# Reading the interface of a minibinder against ribosomal protein bL12

The starting design is an 88-residue helical minibinder that sits on its target mainly through its second and third helices. The target is a large ribosomal subunit protein bL12 C-terminal domain-containing protein.

Target sequence: MEYISVILITILFSIFNTNINALQRDQKRIELKLDRIIEHFGLPEPSKEKINDELKDELIKLIEANKKVKAIKKLRDVTGMGLVEAKDYVDSL

Starting design: SMMRIAMIEANIYMAIQGIMQGNEELVLNALDNLEDLVPGSEELEKIVDKAETLLIKKQKGKATPEEIQRAFNEFMEFLEKVKEAEHQ

This is the structural model for those sequences.
């Protein structure tokens, strides 16, 4: 009986994830096109330089509260950083 | 308490499902919820780091089904410890 509930939950989330994955692939395609435009015009990489002292202090407070995932999400929201970069930064603090 | 346990279990399944799909947002949301449900747990900190690392590995095409199964087993063992702590 418990295993039937697990199976049903897994199937439901698999359906949701199929739709989410399609959106994420479209987002990735858009990001790659933007990267080509940025490279073509030689534009600087702006978002990673937006970690000011106030943001850093907020991240440290979240980490101290054992909310590292919230810190990662916050950093990504403010700076546009990818997951690997955001996780690496939060882990370094 | 039984509701909290059910929510922890559901978020473990969502994290594993997200890893299997390479779904960044599903994994991060599930882990965020787990941090709220089990505050101050050092064991959860290790689980969160492992899930994030495994997600990154999956996105690079380098995570095996066996690695994901082992992570699931480990996360379910954590759930059992939480259940036992509440059953006292």
């Amino acid at each position: 009986m418990e295993y039937i509930s697990v199976i049903l939950i897994t199937i439901l989330f698999s359906i949701f994830n199929t739709n989410i994955n399609a959106l994420q692939r479209d987002q990735k395609r858009i990001e790659l096109k933007l990267d080509r435009i940025i490279e073509h015009f030689g534009l600087p990489e702006p978002s990673k330089e937006k970690i000011n002292d106030e943001l850093k202090d907020e991240l440290i407070k979240l980490i101290e509260a054992n909310k590292k995932v919230k810190a990662i999400k916050k950093l990504r929201d403010v700076t546009g950083m990818g997951l690997v970069e955001a996780k690496d930064y939060v882990d370094s603090l | 308490s039984m509701m909290r346990i059910a929510m922890i279990e559901a978020n473990i399944y969502m994290a594993i499902q997200g890893i299997m799909q390479g779904n960044e947002e599903l994994v991060l949301n599930a882990l965020d919820n787990l941090e709220d449900l089990v505050p101050g747990s050092e064991e959860l900190e290790k689980i969160v780091d492992k899930a994030e690392t495994l997600l990154i590995k999956k996105q690079k095409g380098k995570a095996t089904p066996e690695e994901i199964q082992r992570a699931f087993n480990e996360f379910m063992e954590f759930l059992e410890k939480v259940k036992e702590a509440e059953h006292q």

The binder's second helix presents acidic side chains to target Lys67, Lys70, Lys73 and Arg76, and its third helix reaches target Asn66 and Lys87. Nonpolar side chains from these helices cover target Val69, Leu83 and Val84. All structures and outcomes described here come from computational prediction, not from experiment.

## Leucine 28 to phenylalanine

Binder Leu28, on the second helix, rests against target Val69, Lys73 and Leu83. With phenylalanine here, the mutant is predicted to underperform the starting design. It has no reliable modelled placement, so crowding by the larger ring is only a guess.

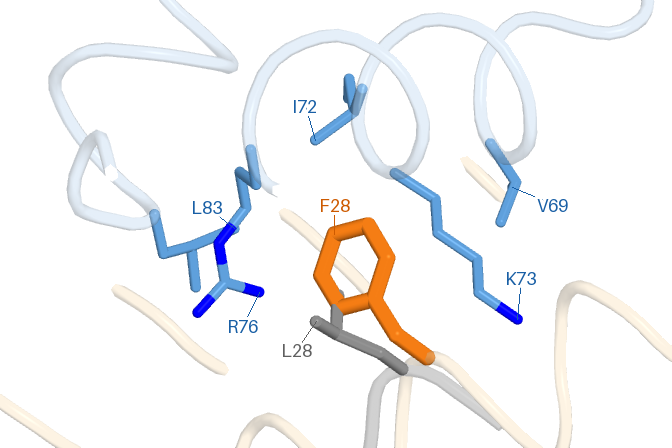
Leucine 28 to phenylalanine, with the old side chain gray, the new one orange, and target Val69, Ile72, Lys73, Arg76 and Leu83 blue. Dashes in these pictures mark polar contacts in a single prediction; the description keeps to bonds found in a majority of the models.

## Asparagine 29 to glutamate

Binder Asn29 hydrogen bonds to target Lys73. Changing it to glutamate is expected to leave binding about as it is, so asparagine stays. A salt bridge replaces the hydrogen bond, and its attraction may do little more than repay the cost of drawing charges away from water.

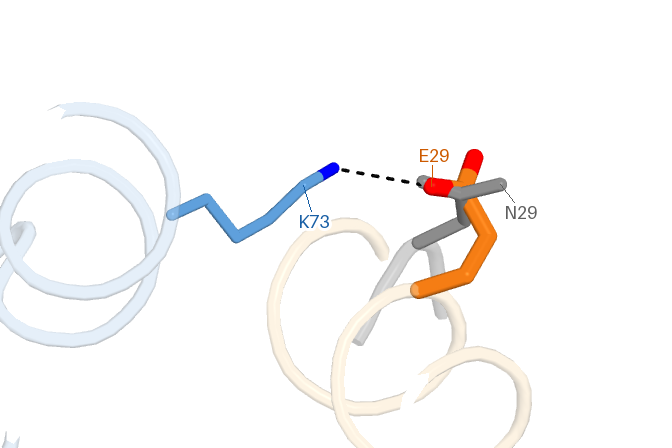
Asparagine 29 to glutamate, beside target Lys73.

## Glutamate 52 to isoleucine

On the third helix, binder Glu52 lies against target Lys87 and forms a salt bridge with it. Built into the starting design, isoleucine is predicted to tighten binding, and it is carried forward.

Ile52 still touches target Lys87. Elsewhere, binder Asp49 gains a salt bridge to target Lys68, while binder Asp36 loses one to target Lys67. Lysine has a long hydrocarbon stem beneath its charge, which may explain why a nonpolar neighbor suits it.

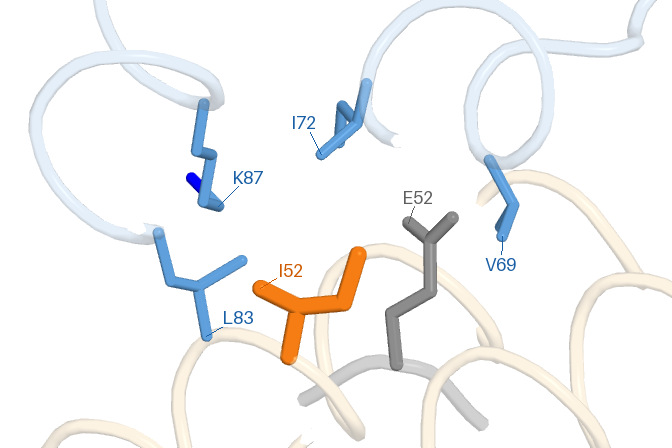
Glutamate 52 to isoleucine, among target Val69, Ile72, Leu83 and Lys87.

## Glutamate 45 to glutamine

Binder Glu45, early in the third helix, only grazes target Asn66. The glutamine mutant is predicted to outperform the best design so far by a wide margin, and it takes over.

Gln45 settles against target Asn66 and hydrogen bonds to the backbone of Asn66 and Lys68. Binder Asp32 and Glu35 also gain bonds to target Lys70. The likely reason is that an amide can donate a hydrogen bond to a backbone carbonyl, which a charged carboxylate cannot.

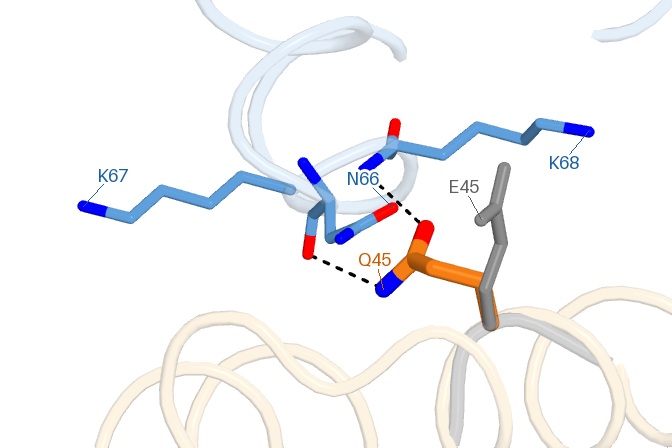
Glutamate 45 to glutamine near target Asn66, Lys67 and Lys68, with the old binder laid onto the new pose.

## Asparagine 29 to aspartate

Binder Asn29 still hydrogen bonds to target Lys73. Aspartate is expected to make little difference to binding and is not kept. The binder shifts and a salt bridge to that lysine forms. As with glutamate, a charged partner seems to offer no more than a neutral one.

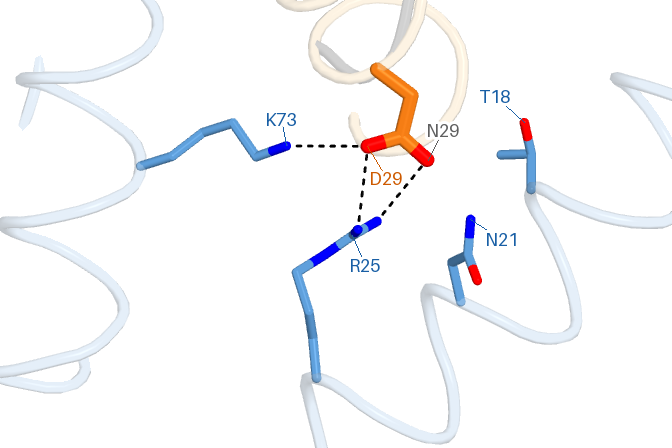
Asparagine 29 to aspartate near target Thr18, Asn21, Arg25 and Lys73, with the old binder laid onto the new pose.

## Lysine 58 to isoleucine

Binder Lys58, on the third helix, has no lasting contact with the target. Placed in the best design so far, isoleucine preserves predicted binding and is not adopted.

The binder moves, bringing Ile58 onto target Phe13 and binder Met20 and Gln21 onto target Phe16. Salt bridges to target Arg76 and Lys70 disappear, so gains and losses may cancel.

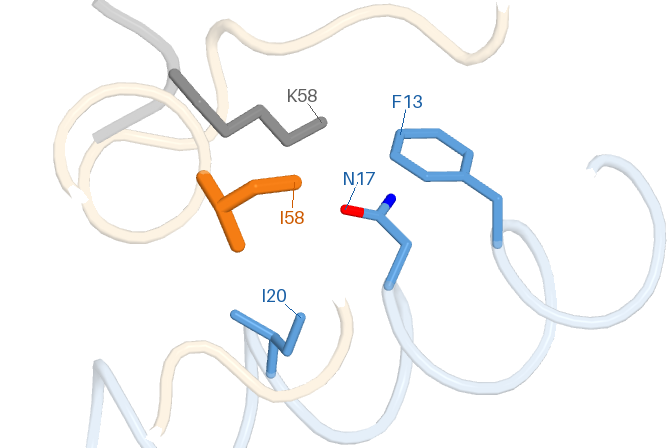
Lysine 58 to isoleucine, with target Phe13, Asn17 and Ile20.

## Isoleucine 52 to serine

Binder Ile52 now touches both target Leu83 and Lys87. The serine mutant is predicted to fall short of the best design so far, so isoleucine remains. Ser52 reaches only the lysine, suggesting that a small polar side chain covers too little of this nonpolar surface.

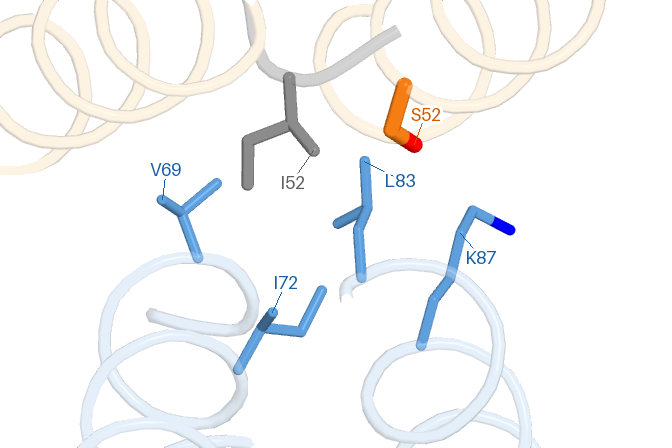
Isoleucine 52 to serine, among target Val69, Ile72, Leu83 and Lys87.

## Isoleucine 16 to leucine and aspartate 36 to leucine

Binder Ile16, on the first helix, makes no consistent target contact, while Asp36, on the second, forms a salt bridge with target Lys70. Changing both to leucine is expected to weaken binding, and the pair is dropped.

Neither leucine engages the target, and binder Asp32 and Glu35 each lose a bond to target Lys70. Losing hold of this lysine is a plausible cause, though the two changes cannot be separated.

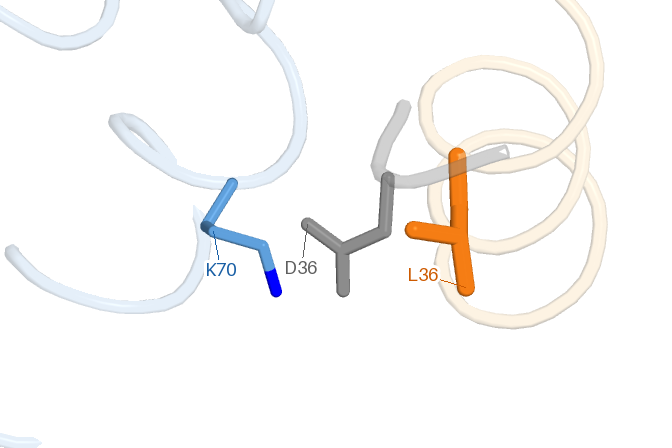
Aspartate 36 to leucine, beside target Lys70.

## Leucine 28 to tyrosine

Binder Leu28 currently lies against target Lys73 and Leu83. Introduced into the best design so far, tyrosine is predicted to loosen binding greatly and is set aside.

Tyr28 touches target Ile72, Arg76 and Leu83, but the binder shifts. Its Glu25 loses a salt bridge to target Arg76, and its Asp32 no longer packs against target Lys73. The ring probably fits only at its neighbors' expense.

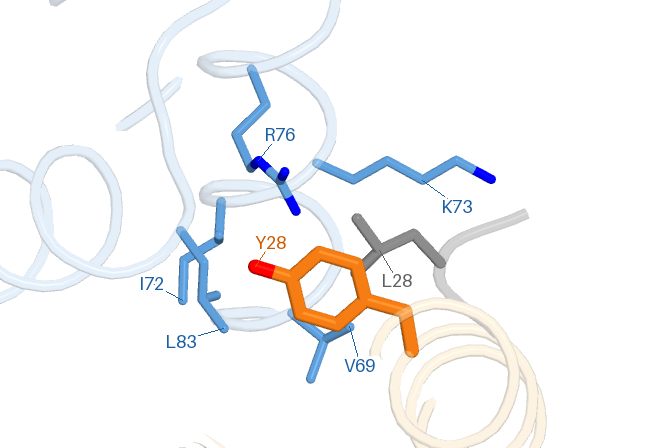
Leucine 28 to tyrosine, among target Val69, Ile72, Lys73, Arg76 and Leu83.

## Glutamine 17 to tryptophan and glutamate 35 to glutamine

Binder Gln17, on the first helix, has no stable target contact at this stage. Binder Glu35, on the second, touches target Lys67 and Val69, hydrogen bonds to the backbone of Lys68, Val69 and Lys70, and pairs with the charge of Lys70. The double mutant is predicted to underperform the best design so far by a large margin and is discarded.

Trp17 meets target Asn17. Gln35 loses both bonds to target Lys70 but keeps the other contacts, and backbone hydrogen bonds involving binder Asp32, Gly40 and Gln45 also go. The missing charge may be responsible, but so may the tryptophan.

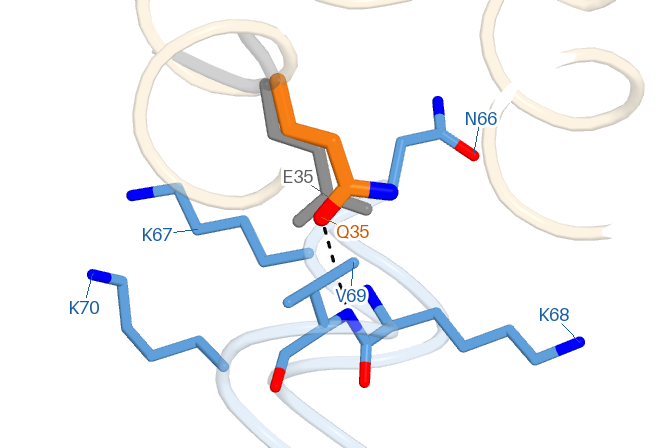
Glutamate 35 to glutamine near target Asn66 through Lys70, with the old binder laid onto the new pose.

## Glutamate 35 to tryptophan

Here binder Glu35, with its bonds to the target backbone from Lys68 to Lys70, changes alone. Tryptophan is expected to weaken binding severely, so glutamate stays. No dependable pose emerges, but a bulky indole presumably cannot stand in for a carboxylate that accepts hydrogen bonds from backbone NH groups.

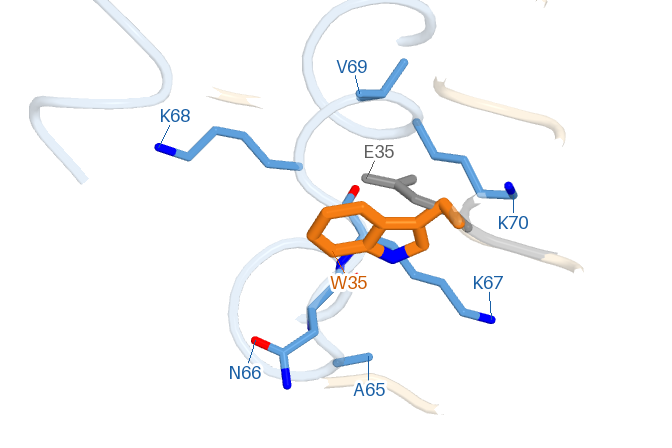
Glutamate 35 to tryptophan near target Ala65 through Lys70, with the mutant laid onto the earlier pose.

## Leucine 28 to alanine

Binder Leu28 spans target Lys73 and Leu83. Engineered into the best design so far, alanine sharply loosens predicted binding and is rejected. The mutant's placement is uncertain, though a lone methyl group probably leaves a gap. Since both aromatic replacements also lose ground, this position appears to favor a medium-sized side chain.

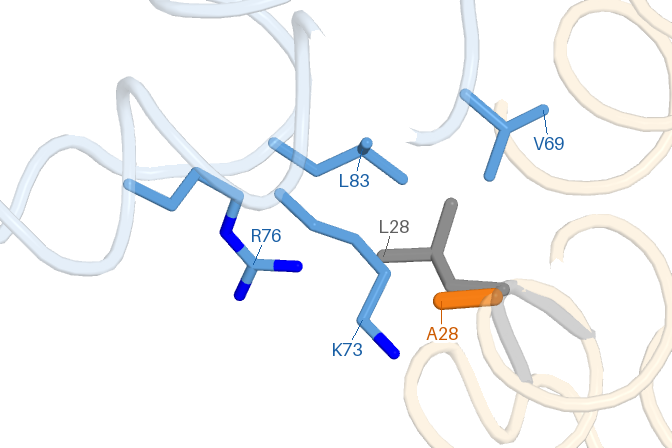
Leucine 28 to alanine near target Val69, Lys73, Arg76 and Leu83, with the mutant laid onto the earlier pose.

## Serine 41 to threonine and valine 48 to leucine

Binder Ser41, in the loop before the third helix, brushes target Asn66, and binder Val48, on that helix, rests on target Val69. This mutant is predicted to outperform the best design so far, and both changes are carried forward.

Thr41 and Leu48 keep the same partners, but the pose adjusts. Binder Leu28 gains contact with target Arg76, and binder Gln45 packs against target Lys68. Binder Asp49 moves its salt bridge from target Lys68 to Lys87, and binder Glu35 loses its bridge to target Lys70. The longer leucine may seat the helix better, although neither change is tested alone.

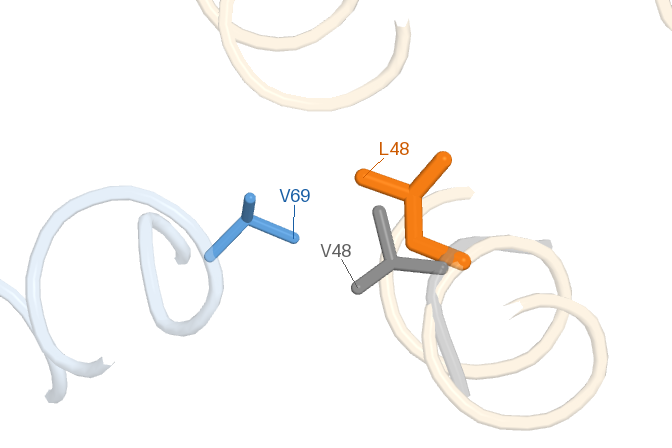
Valine 48 to leucine beside target Val69, with the old binder laid onto the new pose.

## Glutamate 35 to lysine

Binder Glu35 retains its hydrogen bonds to the backbone of target Lys68, Val69 and Lys70. Lysine is expected to weaken binding greatly and is not kept. With no trustworthy pose to inspect, we can only infer that a positive side chain is repelled by the target's lysines and cannot accept those bonds.

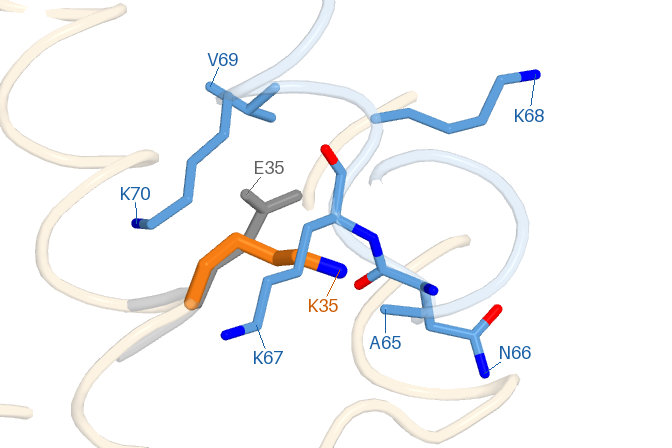
Glutamate 35 to lysine near target Ala65 through Lys70, with the mutant laid onto the earlier pose.

## Aspartate 32 to glutamate and glutamine 45 to tyrosine

Binder Asp32 forms salt bridges with target Lys70 and Lys73 and a backbone hydrogen bond with Lys70. Binder Gln45 bonds to the backbone of target Asn66 and Lys68. Added to the best design so far, the two changes are predicted to loosen binding drastically, and neither is retained.

Glu32 touches both lysines but bonds only to target Lys73. Tyr45 hydrogen bonds to target Ile63 and Asn66, giving up the Lys68 backbone, and the binder shifts. Either longer side chain could be pushing the interface out of register.

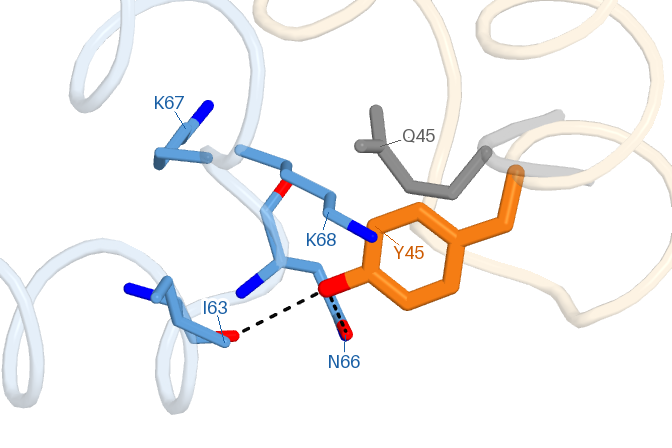
Glutamine 45 to tyrosine, with target Ile63, Asn66, Lys67 and Lys68.

## Alanine 6 to methionine and methionine 7 to leucine

On the first helix, binder Ala6 touches target Tyr3, while binder Met7 has no regular partner on the target. The mutant is predicted to roughly match the best design so far, which stays in place. Met6 touches target Val6 as well as Tyr3, and binder Leu7 remains unengaged. The added contact may be too peripheral to matter.

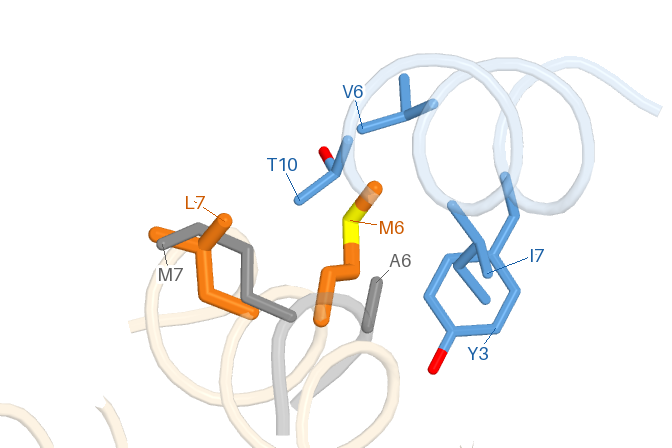
Alanine 6 to methionine and methionine 7 to leucine, with target Tyr3, Val6, Ile7 and Thr10.

## Glutamate 35 to isoleucine

Binder Glu35 lies against target Lys67 and Val69 while bonding to the nearby backbone. Isoleucine is expected to weaken binding severely and is dropped.

Ile35 touches target Lys67, Val69 and Lys70 but makes no hydrogen bonds to them. Binder Asp32 also loses its backbone bond with target Lys70, and binder Ile52 leaves target Leu83. Packing alone apparently cannot replace the carboxylate.

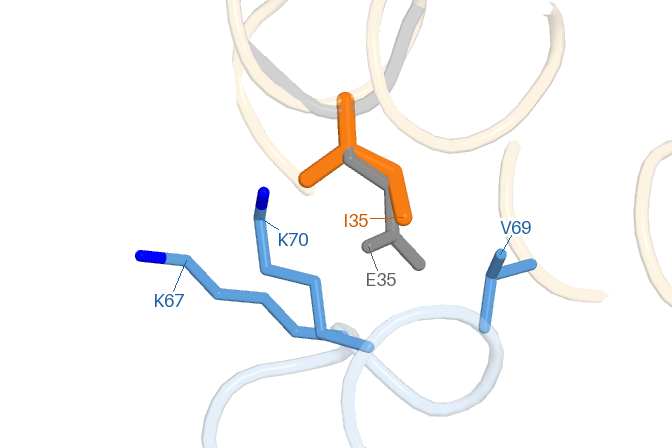
Glutamate 35 to isoleucine near target Lys67, Val69 and Lys70, with the old binder laid onto the new pose.

## Glutamate 24 to tyrosine and aspartate 36 to alanine

Binder Glu24 forms a salt bridge with target Arg76 and touches target Leu83. Farther along the second helix, binder Asp36 pairs with target Lys70. Built into the best design so far, these changes loosen predicted binding and are left out.

Tyr24 keeps only the leucine contact, Ala36 makes no lasting contact, and binder Asp32 loses its backbone bond with target Lys70. The lost salt bridges probably contribute, in unknown proportions.

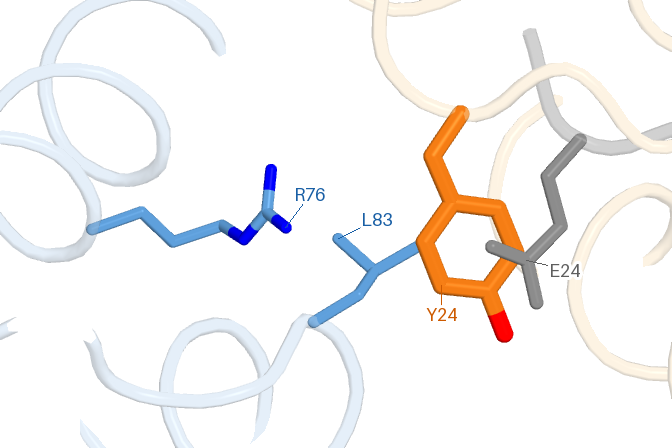
Glutamate 24 to tyrosine, with target Arg76 and Leu83.

## The final design

The best design overall carries glutamate 52 to isoleucine, glutamate 45 to glutamine, serine 41 to threonine and valine 48 to leucine. It is predicted to bind far better than the starting design, and its interface is modelled with confidence.

Final design: SMMRIAMIEANIYMAIQGIMQGNEELVLNALDNLEDLVPGTEELQKILDKAITLLIKKQKGKATPEEIQRAFNEFMEFLEKVKEAEHQ

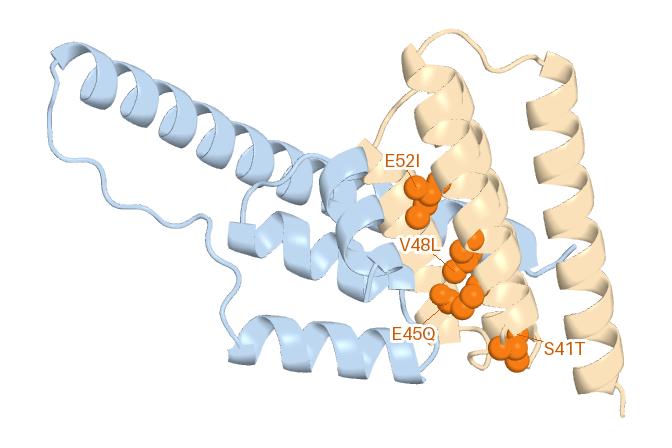
The final complex, with the target pale blue, the binder pale orange and the side chains that differ from the start as orange spheres.

## What this target wants from a binder

The predictions favor precise hydrogen bonding to the target backbone between Asn66 and Lys70, supplied by binder Glu35 and Gln45. Aromatic, aliphatic and positive replacements at position 35 all fare far worse, whereas position 45 much prefers the amide to the acid.

They also favor aliphatic side chains over target Val69, Leu83 and the neighboring lysine stems. Binder position 28 does best with leucine, so avoid both rings and alanine there. Position 52 prefers isoleucine to glutamate or serine, and Leu48 is supported only in combination with Thr41.

Around this core, binder Glu24, Asp32 and Asp36 pair with target Arg76, Lys73 and Lys70 and seem worth keeping, although the evidence comes from double mutants. Extra contacts do not guarantee a gain: a salt bridge from binder position 29, or added packing from positions 6 and 58, leaves predicted binding about the same.